# Reshaping a minibinder against an HxlR-type protein

We start with an 89-residue minibinder of four helices. In the model, its first helix lies along a largely hydrophobic, helical face of the target, with the other three helping at the edges. That target is an HTH hxlR-type domain-containing protein from unclassified Elusimicrobiota, possibly just one domain of it.

Target: MIMELLGHKDYIRVLLALDDKPLRFSALQKALSLKPTQLDRALKSLRKGHWIIPHVAPTAGGRILVEYRLGKRGTAFLRSFNVFSKDAARRTAALGYSEVAELRSLYR

Starting design: MSLKEILEELRENLFDIALIYSLFLAEFGIPLDEEKSKKYFEVALNDPEMQEIAKQFREKTKKGKPLTKEELEKVKNLMKKYAKRLEKQ

Folding the sequences together gives this model.
Amino acid sequence: MIMELLGHKDYIRVLLALDDKPLRFSALQKALSLKPTQLDRALKSLRKGHWIIPHVAPTAGGRILVEYRLGKRGTAFLRSFNVFSKDAARRTAALGYSEVAELRSLYR
Amino acid sequence: MSLKEILEELRENLFDIALIYSLFLAEFGIPLDEEKSKKYFEVALNDPEMQEIAKQFREKTKKGKPLTKEELEKVKNLMKKYAKRLEKQ
């Protein structure tokens, strides 16, 4: 739900962190510095809304490996965001006062 | 406020509007038609109501606080307005 994403910065940060490759829970936790309960809540909400997809596989030690990747909505979001961010950067550059900023650093 | 600070605020505000609009398209499954979407993105960028919402979103994000239900309802209503124009295509 977009209402939940706009109300939760960490949900948006999870989507941005998954842009390059799928990540495990521990990798997301380290990258975003989120408490386990905060991250678990975000992942459940994002999965329910089809923003992310979990992939479950067994390990050699019999443990389960869960890796998260962008779902249909997450992929659509990042594609649109790339287009509109480039447009916004172009408009800023036309004003002659800004350089193109890294999109992900704006949320730090 | 210096000129540099004003221009930086403008840049951040444009980026936040790009974020909000992109989330809206993805939530409602609206296909990205780059030419039409950029036209309506320009309408959103110049909408004082959207600019104010983007500023409130940035302020709340700095404090780690969500938008209120009232603020989110304003975003929803603006997105519905823009979506109606997109769907007439």
């Amino acid at each position: 739900m977009i209402m939940e994403l706009l109300g939760h910065k960490d949900y948006i940060r999870v989507l941005l962190a998954l842009d390059d490759k799928p990540l495990r829970f521990s990798a997301l936790q380290k990258a975003l510095s989120l408490k386990p309960t905060q991250l678990d809540r975000a992942l459940k909400s994002l999965r329910k809304g089809h923003w992310i997809i979990p992939h479950v596989a067994p390990t050699a030690g019999g443990r389960i490996l869960v890796e998260y990747r962008l779902g249909k909505r997450g992929t659509a979001f990042l594609r649109s965001f790339n287009v509109f961010s480039k447009d916004a950067a172009r408009r800023t550059a036309a004003l002659g006062y800004s350089e193109v900023a890294e999109l992900r650093s704006l949320y730090r | 406020m210096s000129l540099k600070e004003i221009l930086e605020e403008l840049r951040e505000n444009l980026f936040d509007i790009a974020l909000i609009y992109s989330l809206f398209l993805a939530e409602f499954g609206i296909p990205l038609d780059e030419e039409k979407s950029k036209k309506y993105f320009e309408v959103a960028l110049n909408d004082p109501e959207m600019q104010e919402i983007a500023k409130q979103f940035r302020e709340k994000t700095k404090k780690g606080k969500p938008l209120t239900k009232e603020e989110l309802e304003k975003v929803k209503n603006l997105m519905k307005k823009y979506a109606k124009r997109l769907e007439k295509q």

The binder's L19, S22, L23 and A26 gather around the target's F77, while its A18, Y21, L25 and F41 surround the target's F84. Nothing here is measured in a lab: the structures are computed, and each effect is judged by how a prediction model rates the interface. Every swap is in the binder, and each mutant is built from and compared with the best design so far, the current lead.

## F57→Y

Predicted affinity is essentially unchanged, so we keep F57. This helix 3 ring touches the target's L6 and Y107. Tyrosine holds on to L6 and lets go of Y107, apparently at little cost.

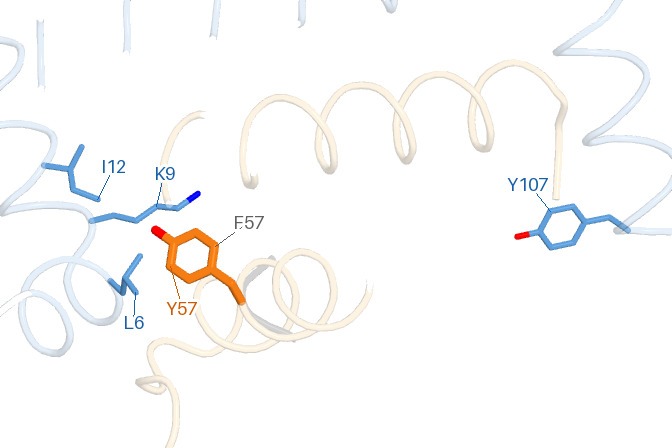
F57→Y, with the old side chain in gray, the new one in orange, and target L6, K9, I12 and Y107 in blue. The close-ups each come from a single predicted structure, whose polar contacts are dashed; a bond that most other predictions lack is treated as absent in the text.

## L32→F

This mutant is predicted to bind about as well as the current lead, which stays. From the loop after helix 1, leucine reaches the target's R79, V83 and F84. Phenylalanine trades R79 for target S80, which also gains a hydrogen bond from binder S22, but the rearrangement brings no net benefit.

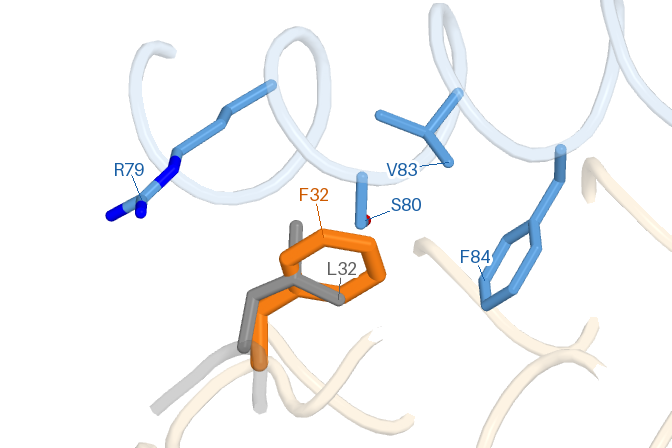
L32→F beside target R79, S80, V83 and F84.

## S22→V

Predicted affinity is much lower, and serine stays. It sits in helix 1 against the target's F77, S80 and F81, hydrogen bonding to the F81 backbone. With valine, the model cannot place the binder reliably. A branched side chain without a hydroxyl probably fits this tight spot poorly.

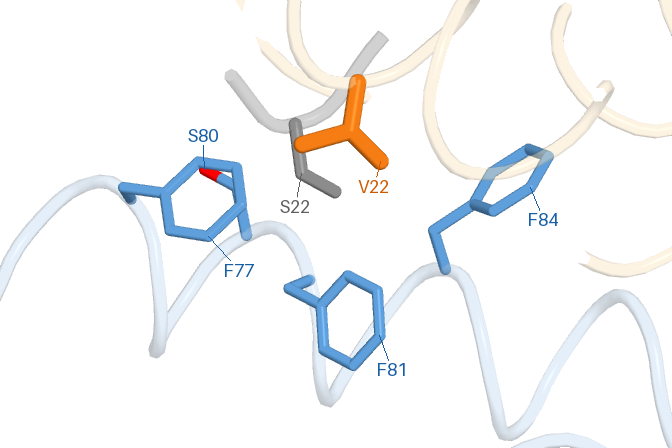
S22→V among target F77, S80, F81 and F84.

## K38→L

Here predicted affinity is higher, and the mutant becomes the current lead. The lysine on helix 2 lies near the target's R90, positive beside positive. Leucine instead rests against target V83, F84 and D87, so the gain may reflect both less repulsion and more nonpolar contact. It comes even though binder E27 loses its contact with target M1 and its hydrogen bond to the I2 backbone.

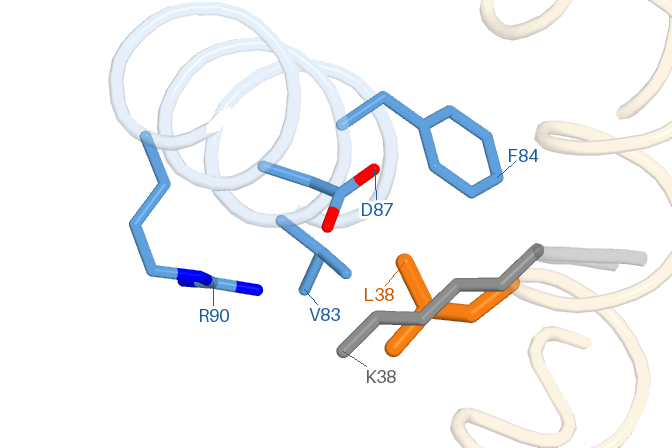
K38→L near target V83, F84, D87 and R90.

## L23→K and F24→Y

This pair is predicted to bind much worse, and we drop it. On helix 1, L23 nestles among the target's I2, L5, L6, W51 and F77, while F24 touches target I2. The mutant has no trustworthy placement. Burying a charge in that greasy cluster is a likely cause, though this mutant cannot separate the swaps.

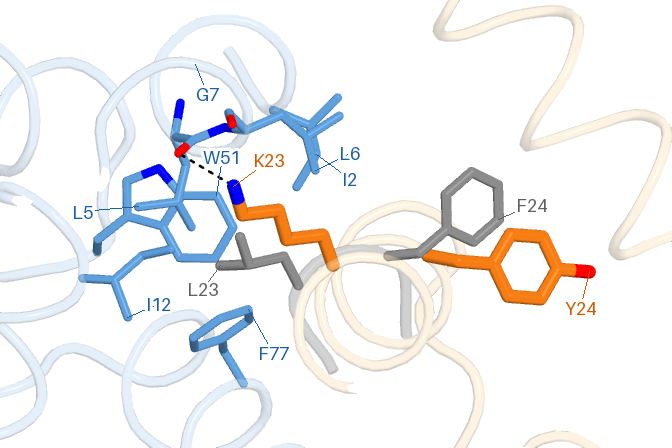
L23→K and F24→Y with target residues including I2, L5, L6, W51 and F77.

## L72→M

Predicted affinity holds level, and L72 stays. On helix 4, leucine meets the target's I2 and M3. Methionine keeps both and adds L6, while binder L32 loses target S80. Either hydrophobic side chain seems to serve.

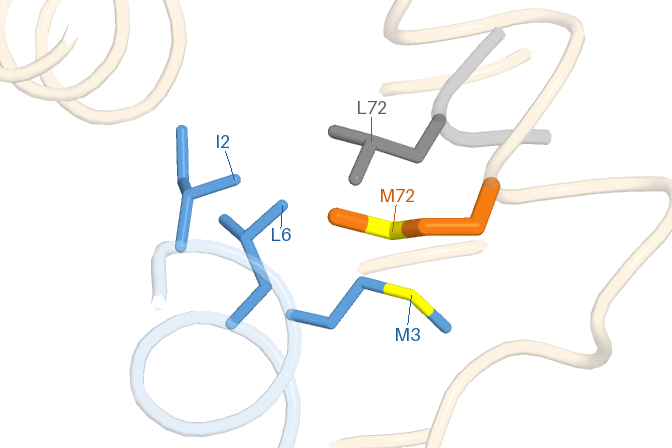
L72→M beside target I2, M3 and L6.

## L25→N and L67→I

Together these give much lower predicted affinity, so neither is kept. On helix 1, L25 leans on the target's F84, whereas asparagine only grazes it and S80. Loop residue 67 shifts from target L6 to M3, and binder E27 loses its backbone hydrogen bond to target R73. Poorer cover for F84 is plausible, but either swap could be responsible.

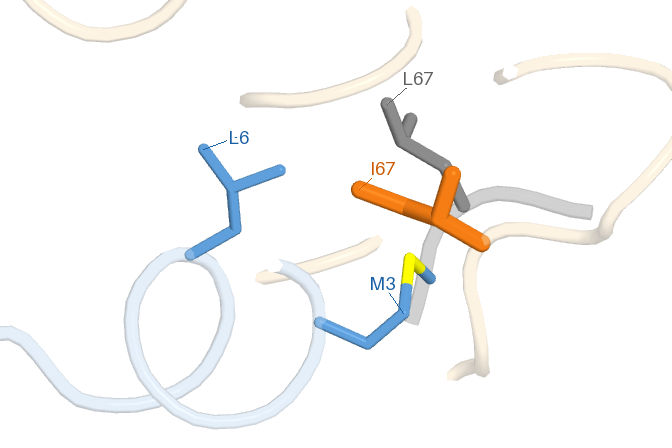
L67→I near target M3 and L6, with the old binder laid onto the new pose.

## L32→F, with L38 present

This time the mutant is predicted to bind better, and it becomes the current lead. Before the swap, L32 reaches only the target's R79 and S80; phenylalanine extends that to V83 and F84. Binder S22 also gains target F84 while losing its hydrogen bond to F81. The same swap was neutral before K38→L, so its value appears to depend on that neighbor on the same target patch.

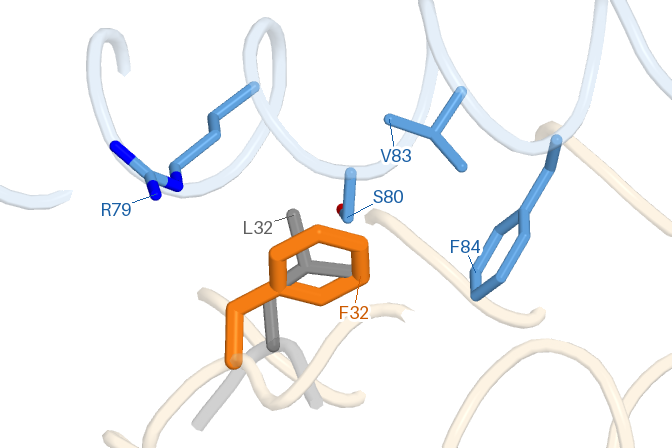
L32→F with target R79, S80, V83 and F84.

## L25→E and F32→I

Predicted affinity is far lower, and the current lead stands. Glutamate keeps position 25 against the target's F84 and adds a hydrogen bond to S80. Isoleucine, though, makes no lasting contact where F32 spanned target R79, S80, V83 and F84. The lost ring, the new charge or both may outweigh that hydrogen bond.

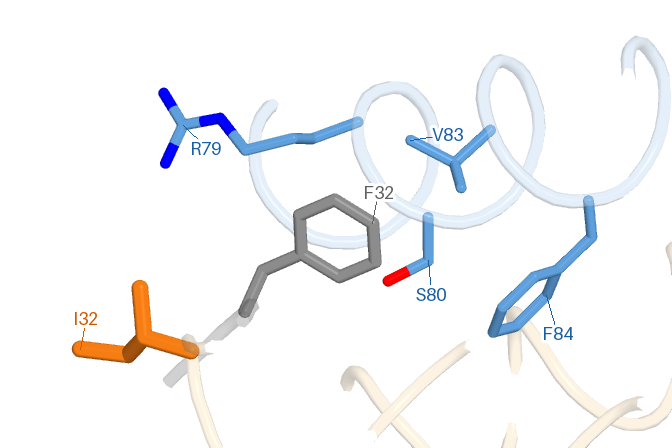
F32→I alongside target R79, S80, V83 and F84.

## R11→K

We see no real change in predicted affinity, so R11 remains. Both long, positive side chains touch the target's T92 from helix 1, consistent with a conservative swap.

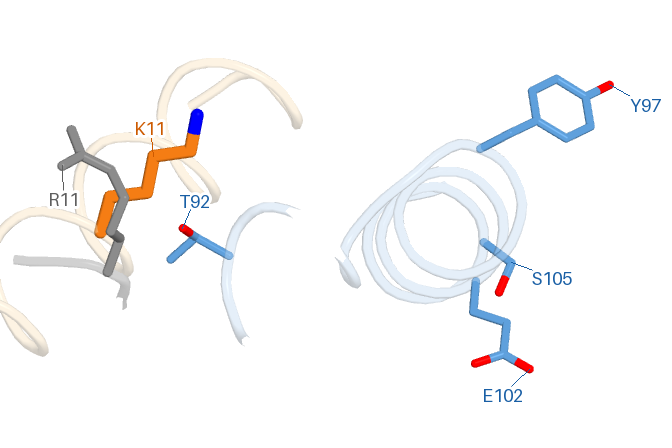
R11→K near target T92, Y97, E102 and S105.

## F32→L and P66→K

The mutant is predicted to bind far worse and is set aside. Of the ring's target contacts, leucine retains only R79. In the later loop, P66 rests on target M3, while lysine just brushes G7 and H8. Undoing the helpful L32→F probably contributes, and losing a rigid proline may too, but we never see P66→K alone.

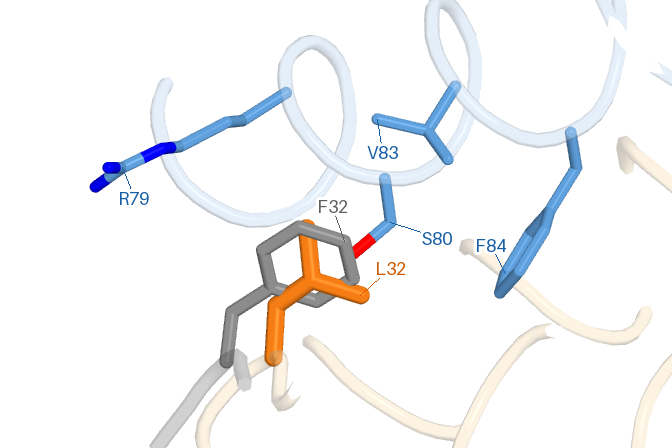
F32→L next to target R79, S80, V83 and F84.

## L7→V and F32→D

Predicted affinity is much lower, and we keep neither swap. Early in helix 1, L7 touches the target's L95; the shorter valine only skims T92. Aspartate at 32 holds none of the ring's contacts. A small, charged group seems ill suited to target V83 and F84, although the two effects are entangled.

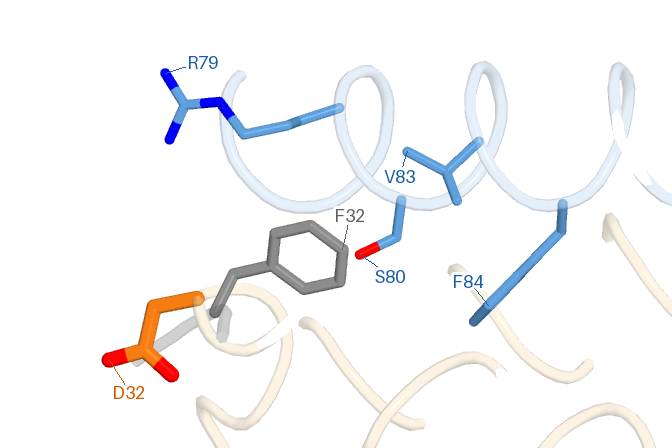
F32→D with target R79, S80, V83 and F84.

## F57→M

This single swap is predicted to bind much worse, so F57 stays. Both side chains touch the target's L6. Elsewhere, binder K69 loses target M3, and binder S22 trades target F84 for hydrogen bonds to S80 and F81. These contacts don't readily explain so large a drop. Since tyrosine was tolerated earlier, an aromatic ring may matter, perhaps for the binder's own fold.

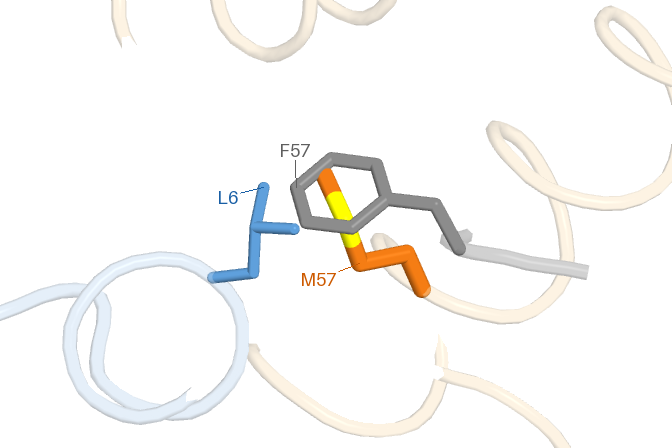
F57→M beside target L6.

## F24→Y

Predicted affinity is lower, and we keep F24. Phenylalanine lies against the target's I2, which tyrosine hardly reaches, perhaps because its hydroxyl suits that nonpolar spot poorly. Binder E27 also loses its salt bridge to target R73. The loss is smaller than when L23→K accompanied this swap on an earlier lead, suggesting that the lysine did harm of its own.

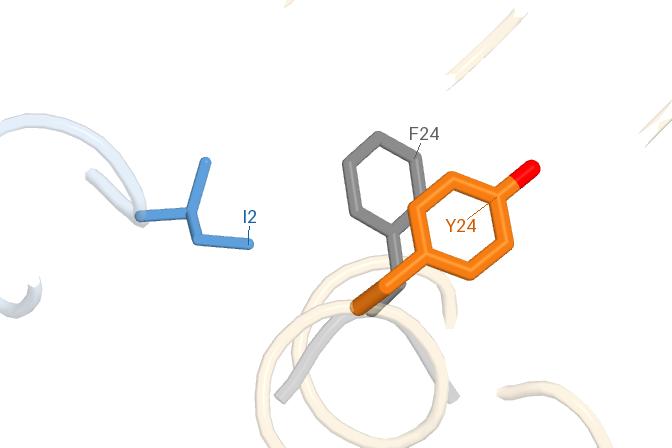
F24→Y next to target I2.

## R11→Q

Predicted binding is about the same, and the current lead stays. Glutamine touches the target's T92 just as arginine does, so a positive charge seems unnecessary here.

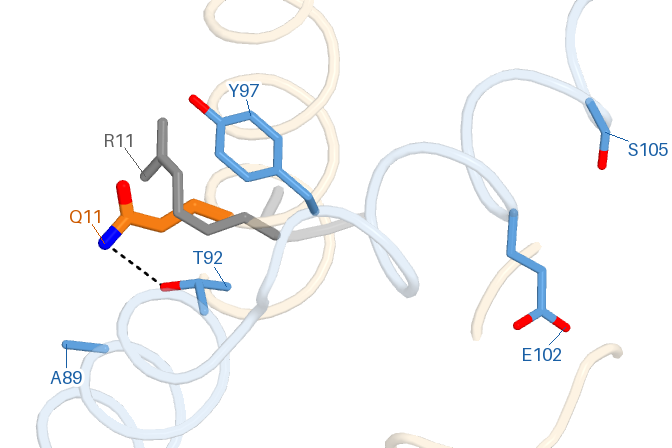
R11→Q near target A89, T92, Y97, E102 and S105.

## L14→M and F15→Q

This mutant is predicted to bind better, and we carry both helix 1 swaps forward. Position 14 only grazes the target's A88, R91 and T92, before and after. F15 lies against target S85, A88 and A89, whereas glutamine focuses on S85, hydrogen bonding to its side chain and backbone. Binder F41 also picks up target A88. Giving S85 a polar partner is an appealing explanation, but neither swap is tested alone.

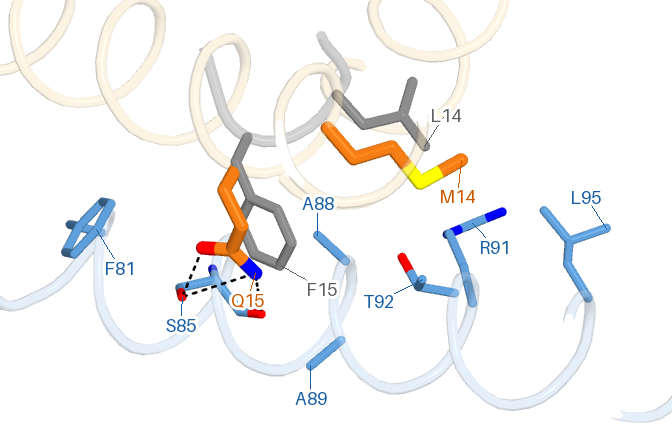
F15→Q and L14→M with target F81, S85, A88, A89, R91, T92 and L95.

## L14→M, F15→Q, L32→F and K38→L together

That mutant is our best design overall. It has a confidently modelled interface and is predicted to bind far better than the start.

Final design: MSLKEILEELRENMQDIALIYSLFLAEFGIPFDEEKSLKYFEVALNDPEMQEIAKQFREKTKKGKPLTKEELEKVKNLMKKYAKRLEKQ

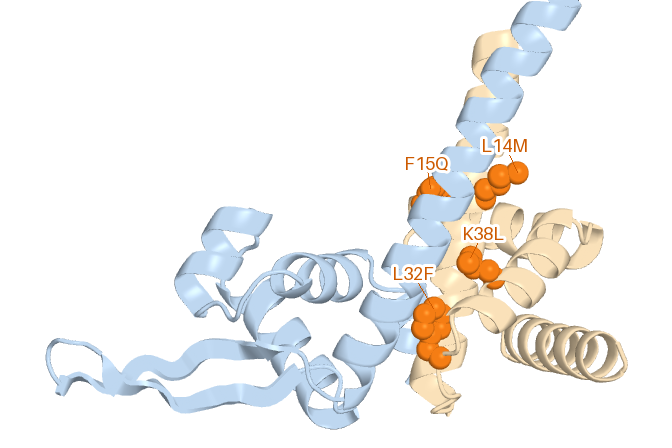
The final complex, with the target in pale blue, the binder in pale orange, and side chains that differ from the start as orange spheres.

So what does this target want? The predictions favor a mostly nonpolar helix laid over its F77, F81 and F84. At the center they favor a small serine at binder position 22 over valine, with hydrophobic L23 and F24 facing the target's I2. Around the target's V83 and F84, they favor phenylalanine at binder position 32 together with leucine at 38, alongside Y21, L25 and F41.

Farther out, they favor an aromatic ring at binder position 57, and Q15 facing the target's S85, at least when paired with M14. There is some freedom too: binder position 11 accepts arginine, lysine or glutamine, and 72 accepts leucine or methionine.

The predictions argue against lysine at binder position 38 near the target's R90, tyrosine at 24 and methionine at 57. With less certainty, because the swaps came in pairs, they also argue against a charge at 23, polar side chains at 25, and isoleucine or aspartate in place of the ring at 32.